A minibinder for the GrpB family protein of Zarconia navalis

A histidine on one helix of the target, the GrpB family protein of Zarconia navalis, lay against neighbouring aromatic side chains of a 72-residue minibinder. Around it, helices, strands and loops formed a site that mixed hydrophobic surface with charged groups. All structures and all changes in binding described here were computed, and none was measured.

Target sequence: MTRKVEVVPHNPAWREAFEAESLRIAEILGENVAAIHHIGSTSIPTIYAKPIIDVLVAAVDLARVDDRNSAMEALGYEAMGEYGIRDRRYFRKDNRAGSRTHHVHIFEKGSGQIDRHLTFRDYMRTHPEDAQQYSELKQKLAAKYPEDIEGYMDGKHGFIQEIDSKAAAWRKQSVQGRSRIE

Starting binder: MADDFDFTPEEIERARELAELHVDPDVTEGLFEGAEDRPDNREQVRALAAGDLDALYETPLHQRIVDDEFYG

Co-folded model of the target and the binder:
Amino acid sequence: MTRKVEVVPHNPAWREAFEAESLRIAEILGENVAAIHHIGSTSIPTIYAKPIIDVLVAAVDLARVDDRNSAMEALGYEAMGEYGIRDRRYFRKDNRAGSRTHHVHIFEKGSGQIDRHLTFRDYMRTHPEDAQQYSELKQKLAAKYPEDIEGYMDGKHGFIQEIDSKAAAWRKQSVQGRSRIE
Amino acid sequence: MADDFDFTPEEIERARELAELHVDPDVTEGLFEGAEDRPDNREQVRALAAGDLDALYETPLHQRIVDDEFYG
């Protein structure tokens, strides 16, 4: 069964939903949580997004996350292990209607994956022309491929790669500038 | 190497079973219908049929699935 591709205007309630879920996740993972961040398109107020909340967790010790899989499952998550990203723990949750509502991505603190995703988010939050272009691209692709997730994914992949590169360069220049002062 | 792209019915069945575990369900229905014509889909089906998860995760199609997870 192919899910419908739907992107919707930014919903301010997404931040509150992230905060509520992050508290539940922090309770489950306990002292193993170094940080929890809202990432992905729902964390960027100026753009359309699929209504799926992406939660990024920096764990003190990634291997100990596995001891909490049953507790995460009791919260409604499916524990997916690495699911194609080395040194990740991935969890996903659907609502009762079967629609995806949350993704949880857990990396050990210090992982470059954490820096990569925060840099993308921070870049898009501070570069409204690129954010607007991404929002418009997603809307066009969802209209063109409403029941074709592969067409939707294929159509936005090049733009995502471009932004990822710009965001990395942007962050690197800020770090180099600070290093020059110091 | 050309024969590596031909799949037996048994290879397809194995790939379908493993896809339920390791590929986003939103992608799975189109994956096999495209494998004969699309090199990216074929590479993913080949990795699944072989049970080679490292190869699966390095495919271009999987990389696009991961981007969709993070960036919607």

Each step mutated the incumbent, the best design so far, and was judged against it.

The first step combined D54W, Y57H and Y71E, and the prediction was a severe setback. In the starting binder, D54 had formed a salt bridge with target R86, Y57 had rested on target G84, and Y71 had lain against target H117, F120 and I160. The variant could not be placed reliably. A carboxylate seems ill suited to the largely hydrophobic surroundings of Y71, but no single mutation could be blamed.

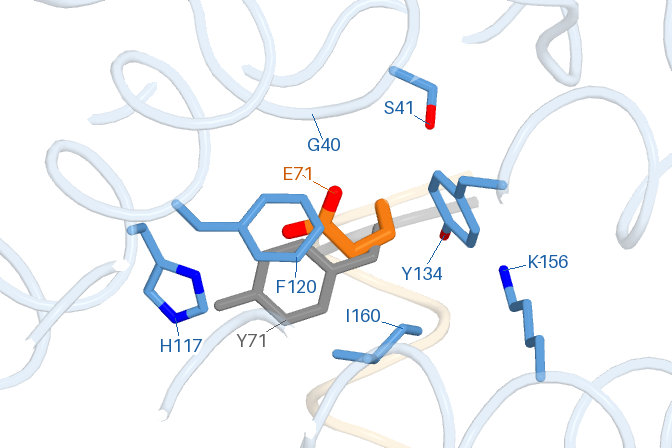
Y71E near target H117, F120 and I160, with the old side chain in gray, the new one in orange and target residues in blue. The close-ups each come from a single predicted structure, whose polar contacts are dashed; some don't hold up in repeat predictions, and the text doesn't count them.

With G30A engineered into the binder's second helix, the target was predicted to find it a tighter partner. The glycine had only grazed target E150, whereas the alanine's methyl group settled against it, and binder R38 gained a salt bridge to target D154. Alanine also favors a helix more than glycine does, which may have helped. This variant became the incumbent.

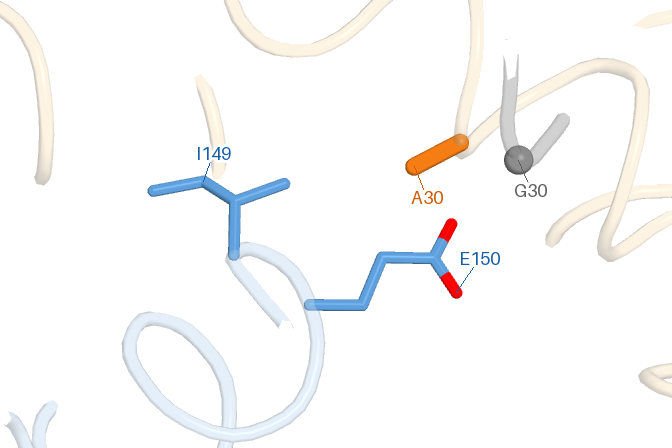
G30A beside target I149 and E150.

H62F rendered the binder far less potent at binding the target in the model. The histidine, in the fifth helix, had touched target G84 and hydrogen-bonded to its backbone. Phenylalanine cannot make that bond, which may have mattered in this background, although the variant gave no dependable complex to inspect.

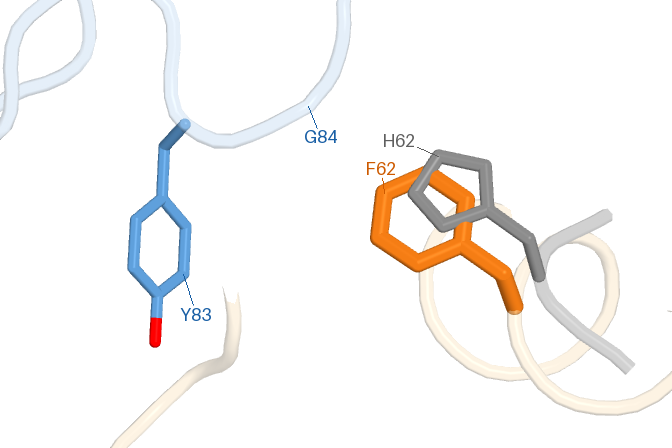
H62F beside target Y83 and G84.

Variant Q63G showed a large predicted loss in affinity. The glutamine had hardly reached target H157, so lost contact is a poor explanation. No trustworthy pose emerged, and one possibility is that glycine loosened the fifth helix, which carried much of the interface.

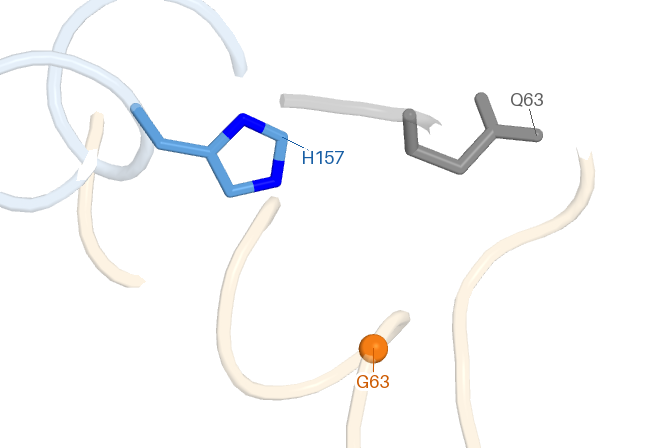
Q63G near target H157, with the variant laid onto the earlier design's pose.

Introducing A35L, H62F and E69Q together raised predicted binding. Binder position 35, in a loop, had no lasting contact before or after. F62 gave up the histidine's hydrogen bond but lay against target Y83 as well as G84. Q69 exchanged the glutamate's salt bridge with target R88 for a hydrogen bond, and its backbone bonded to target H103. Since H62F alone had fared badly, its effect evidently depended on its companions. All three mutations were carried forward, with the credit undivided.

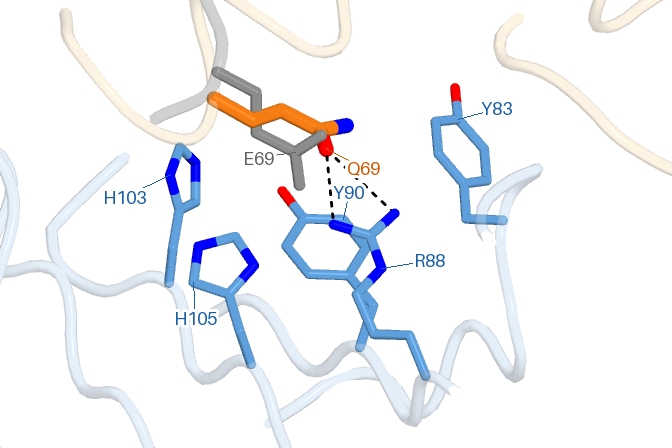
E69Q among target R88, Y90, H103 and H105.

The computed verdict on L61E was a major setback. The leucine, in the fifth helix, had leaned on target E150, while the glutamate held no steady contact, and binder V27 and A30 lost their hold on target M1. Repulsion between the carboxylates is a plausible cause.

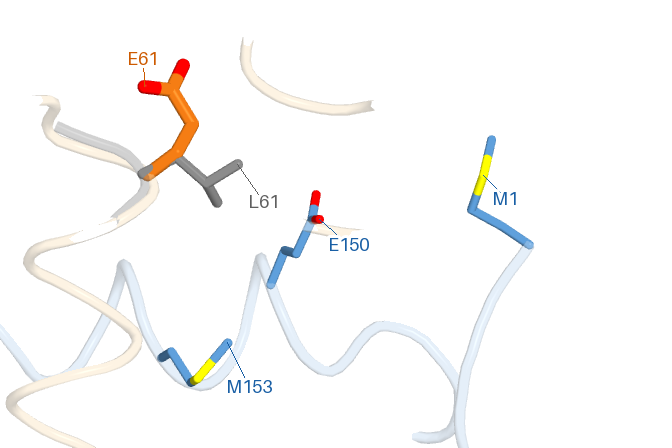
L61E near target M1, E150 and M153.

Given N41D, the binder was expected to be a tighter partner for the target. Neither side chain at this position in the third helix made steady contact. Elsewhere, binder D26 came against target M1 and binder D54 regained its salt bridge with target R86. Any benefit was presumably indirect, and the mutation joined the incumbent.

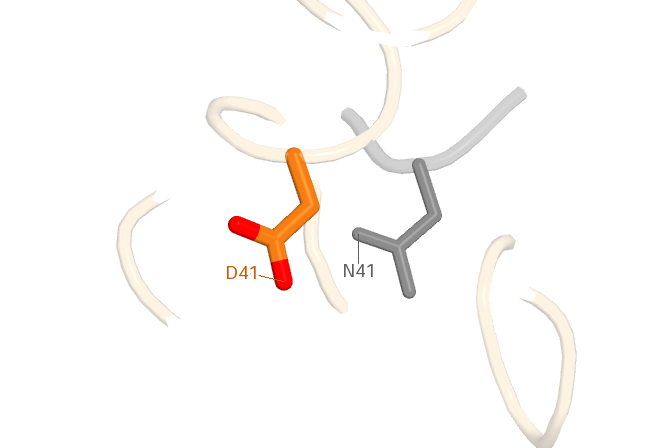
N41D, with no target residue close enough to be drawn.

Y71R left the binder less potent by prediction. The arginine preserved the backbone hydrogen bonds to target S41 and Y134, still bonded to target H117, and added a salt bridge with target D164. However, it no longer lay against H117, and it brought positive charge close to target R116. The new ion pair apparently could not make up for the aromatic ring.

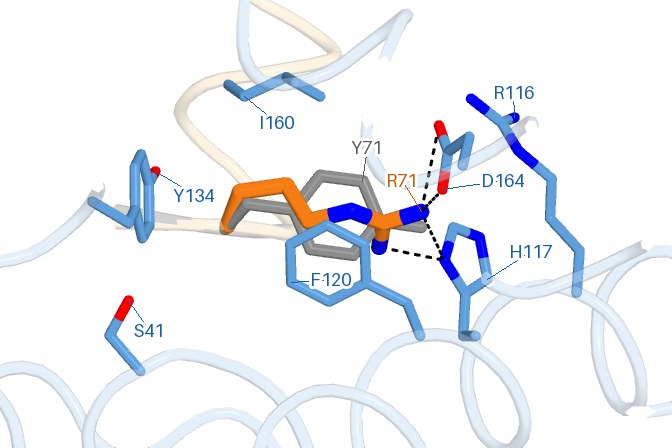
Y71R among target R116, H117, F120 and D164.

The variant carrying A30P, D41H and Q69S suffered a steep loss in computed affinity. Binder A30 had by then been resting on target M1, D41 had lain clear of the target, and Q69 had engaged target R88 and Y90. The new complex could not be modelled with confidence. Proline may have disrupted the second helix, and serine may have been too short to reach R88, but the effects could not be separated.

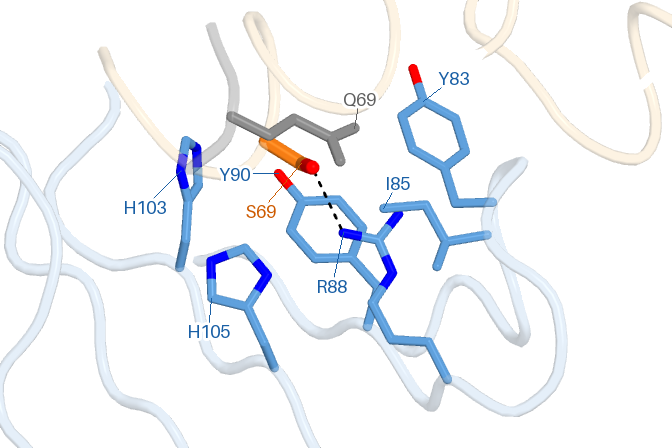
Q69S near target R88, Y90, H103 and H105.

Introducing Q63N left predicted binding essentially intact, and the incumbent stood. Asparagine, like glutamine, only brushed target H157. Set beside Q63G, this suggested that the position tolerated a shorter amide, and that glycine's difficulty lay in backbone flexibility.

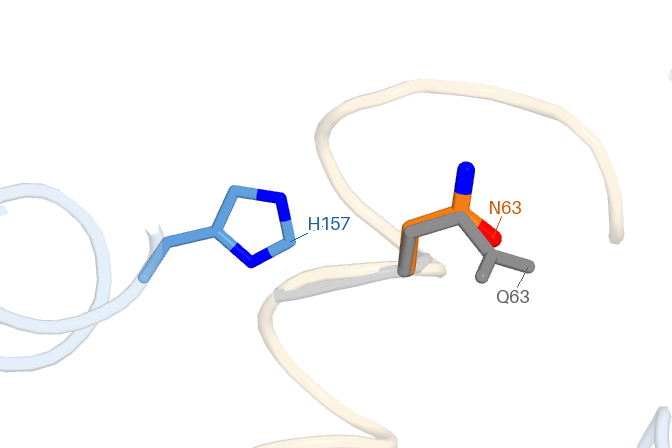
Q63N near target H157.

For F70T, the prediction was a setback. The phenylalanine had filled a pocket lined by target I39, I85, H105, F107 and H117, of which threonine reached only H117. Neighbouring binder residues also suffered, as Q69 lost its backbone bond to target H103 and Y71 its bond to H117. A small polar side chain probably left this pocket underfilled.

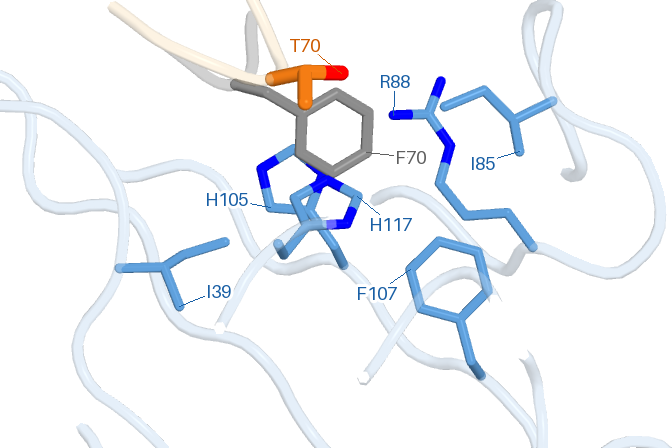
F70T among target I39, I85, H105, F107 and H117.

With Y71M in place, the target was predicted to find the binder a looser partner. Methionine retained the backbone bonds and the contact with target F120 and I160, but neither lay against nor bonded to target H117. Hydrophobic bulk alone seemed insufficient, and both methionine and arginine pointed to the value of a ring against that histidine.

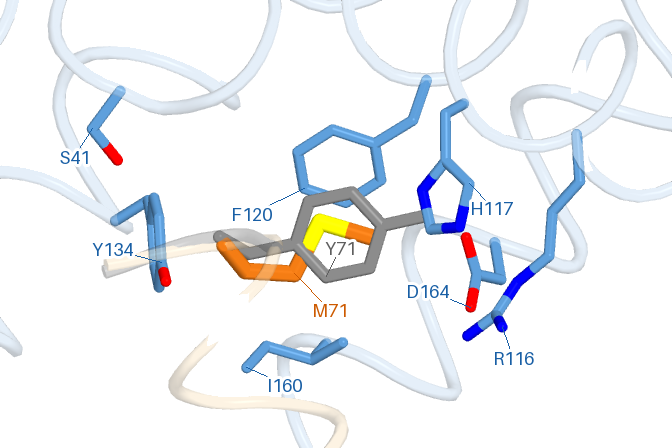
Y71M among target H117, F120 and I160.

D24T made the binder much less potent in the calculation. In this binder loop, threonine kept the aspartate's hydrogen bonds to target Y83 but lost the salt bridge with target R92. Binder L61 also slipped away from target E150. The negative charge appeared to supply something that hydrogen bonding could not.

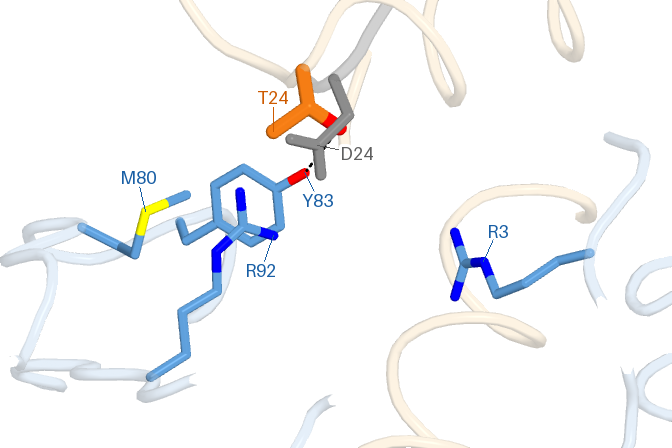
D24T near target Y83 and R92.

Variant A30G, a reversion, brought a large loss in predicted affinity. The alanine's contact with target M1 disappeared, and glycine merely skimmed target E150. This agreed with the second step: the methyl group probably served both to fill space and to steady the helix.

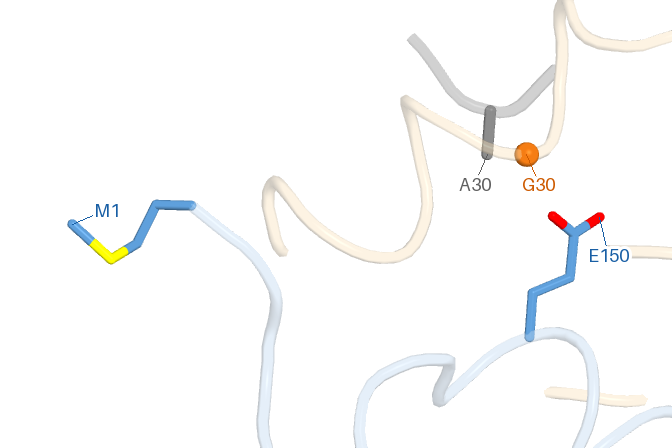
A30G near target M1 and E150.

Introducing V66L raised computed binding. Both side chains met target I85 from the fifth helix, but with leucine present, binder Q69 gained a hydrogen bond to target Y90 and contact with target H105, while binder F62 drew away from target G84. The longer, more helix-friendly leucine may have seated this segment better. The variant became the incumbent.

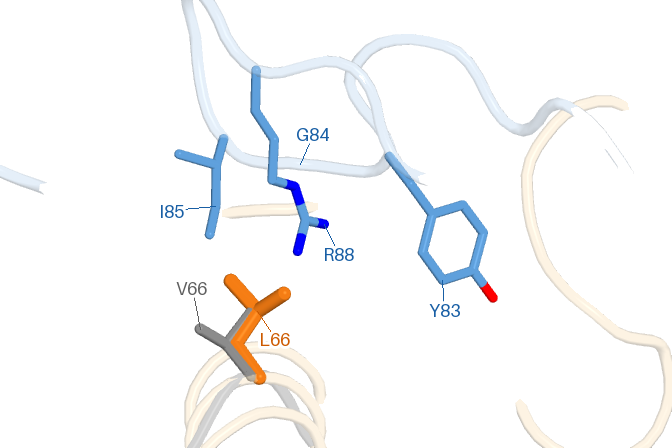
V66L near target Y83, G84, I85 and R88.

R64S amounted to a neutral change in the prediction, and was not retained. The arginine had lain along target M153, D154 and H157 and formed a salt bridge with D154, whereas serine touched only M153. That ion pair seemed dispensable, perhaps because water competes well for charged groups.

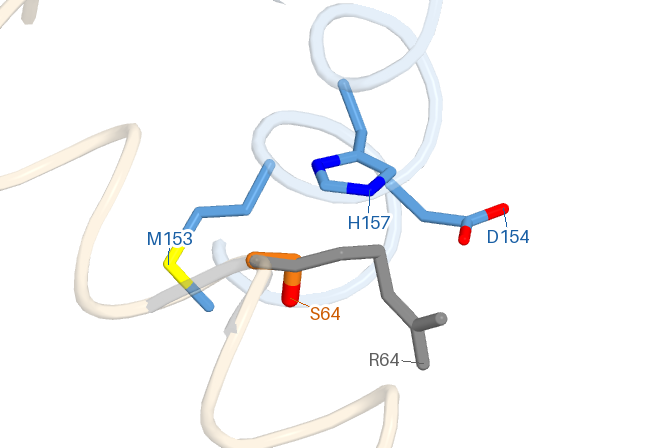
R64S near target M153, D154 and H157.

Once Y71G was built in, the binder was expected to be a far looser partner. Glycine removed the entire side chain that had met target H117, F120 and I160, and no credible pose remained. Although it could in principle make the same backbone bonds, these probably needed a side chain to anchor them.

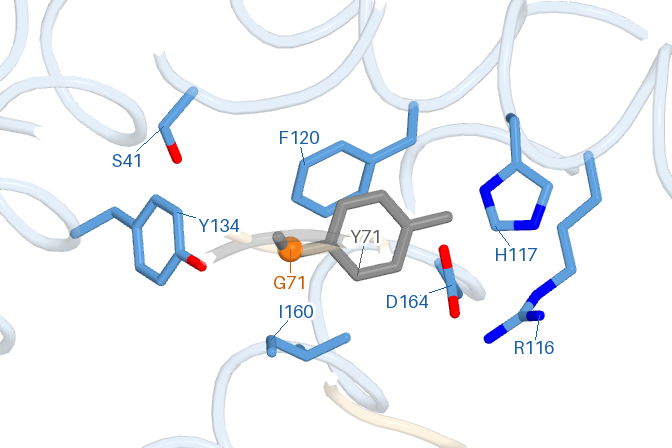
Y71G near target S41, H117, F120, Y134 and I160.

D24S rendered the binder less potent in the model. Serine held neither the hydrogen bond to target Y83 nor the salt bridge with target R92, and binder V23 also lost touch with Y83. Both replacements of D24 thus implicated its charge, though the contacts did not explain why threonine fared worse than serine.

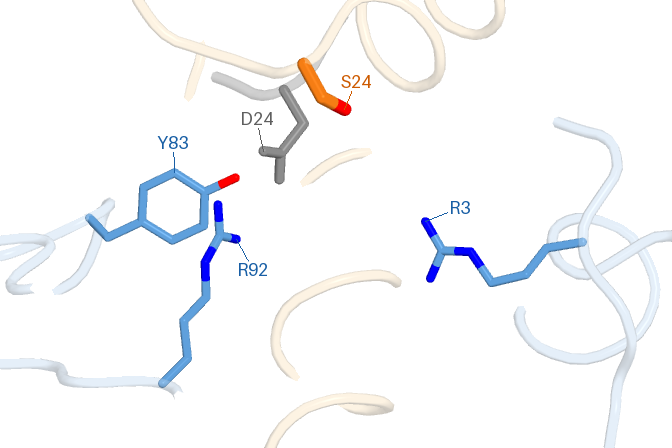
D24S near target R3, Y83 and R92.

The best design overall was the incumbent established by V66L, which carried G30A, A35L, N41D, H62F, V66L and E69Q. Its interface was modelled with confidence, and it was predicted to bind far better than the starting design.

Final binder: MADDFDFTPEEIERARELAELHVDPDVTEALFEGLEDRPDDREQVRALAAGDLDALYETPLFQRILDDQFYG

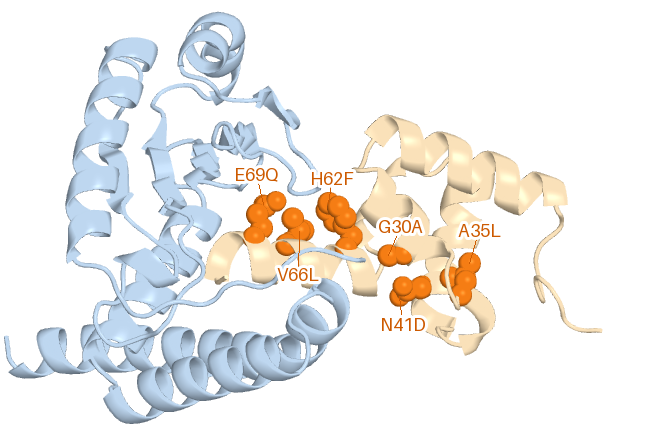
The final complex, with the target in pale blue, the binder in pale orange and the side chains that differ from the start as orange spheres.

For this target, the predictions favored an interface built around the binder's fifth helix, with phenylalanine at 70 filling the pocket by target I39 and I85, and tyrosine at 71 against target H117, F120 and I160. They favored leucine at 66 against target I85, leucine at 61 against target E150, alanine at 30 near target M1, and aspartate at 24 paired with target R92. F62 and Q69 were supported only in combination with L35, and D41 helped without touching the target. Binder D67 and D68 formed salt bridges with target R116, K50 and K156 but were never varied, while position 64 tolerated serine. The predictions disfavored glycine at 30, 63 or 71, a negative charge at 61, loss of the charge at 24, and giving up either aromatic ring at 70 or 71.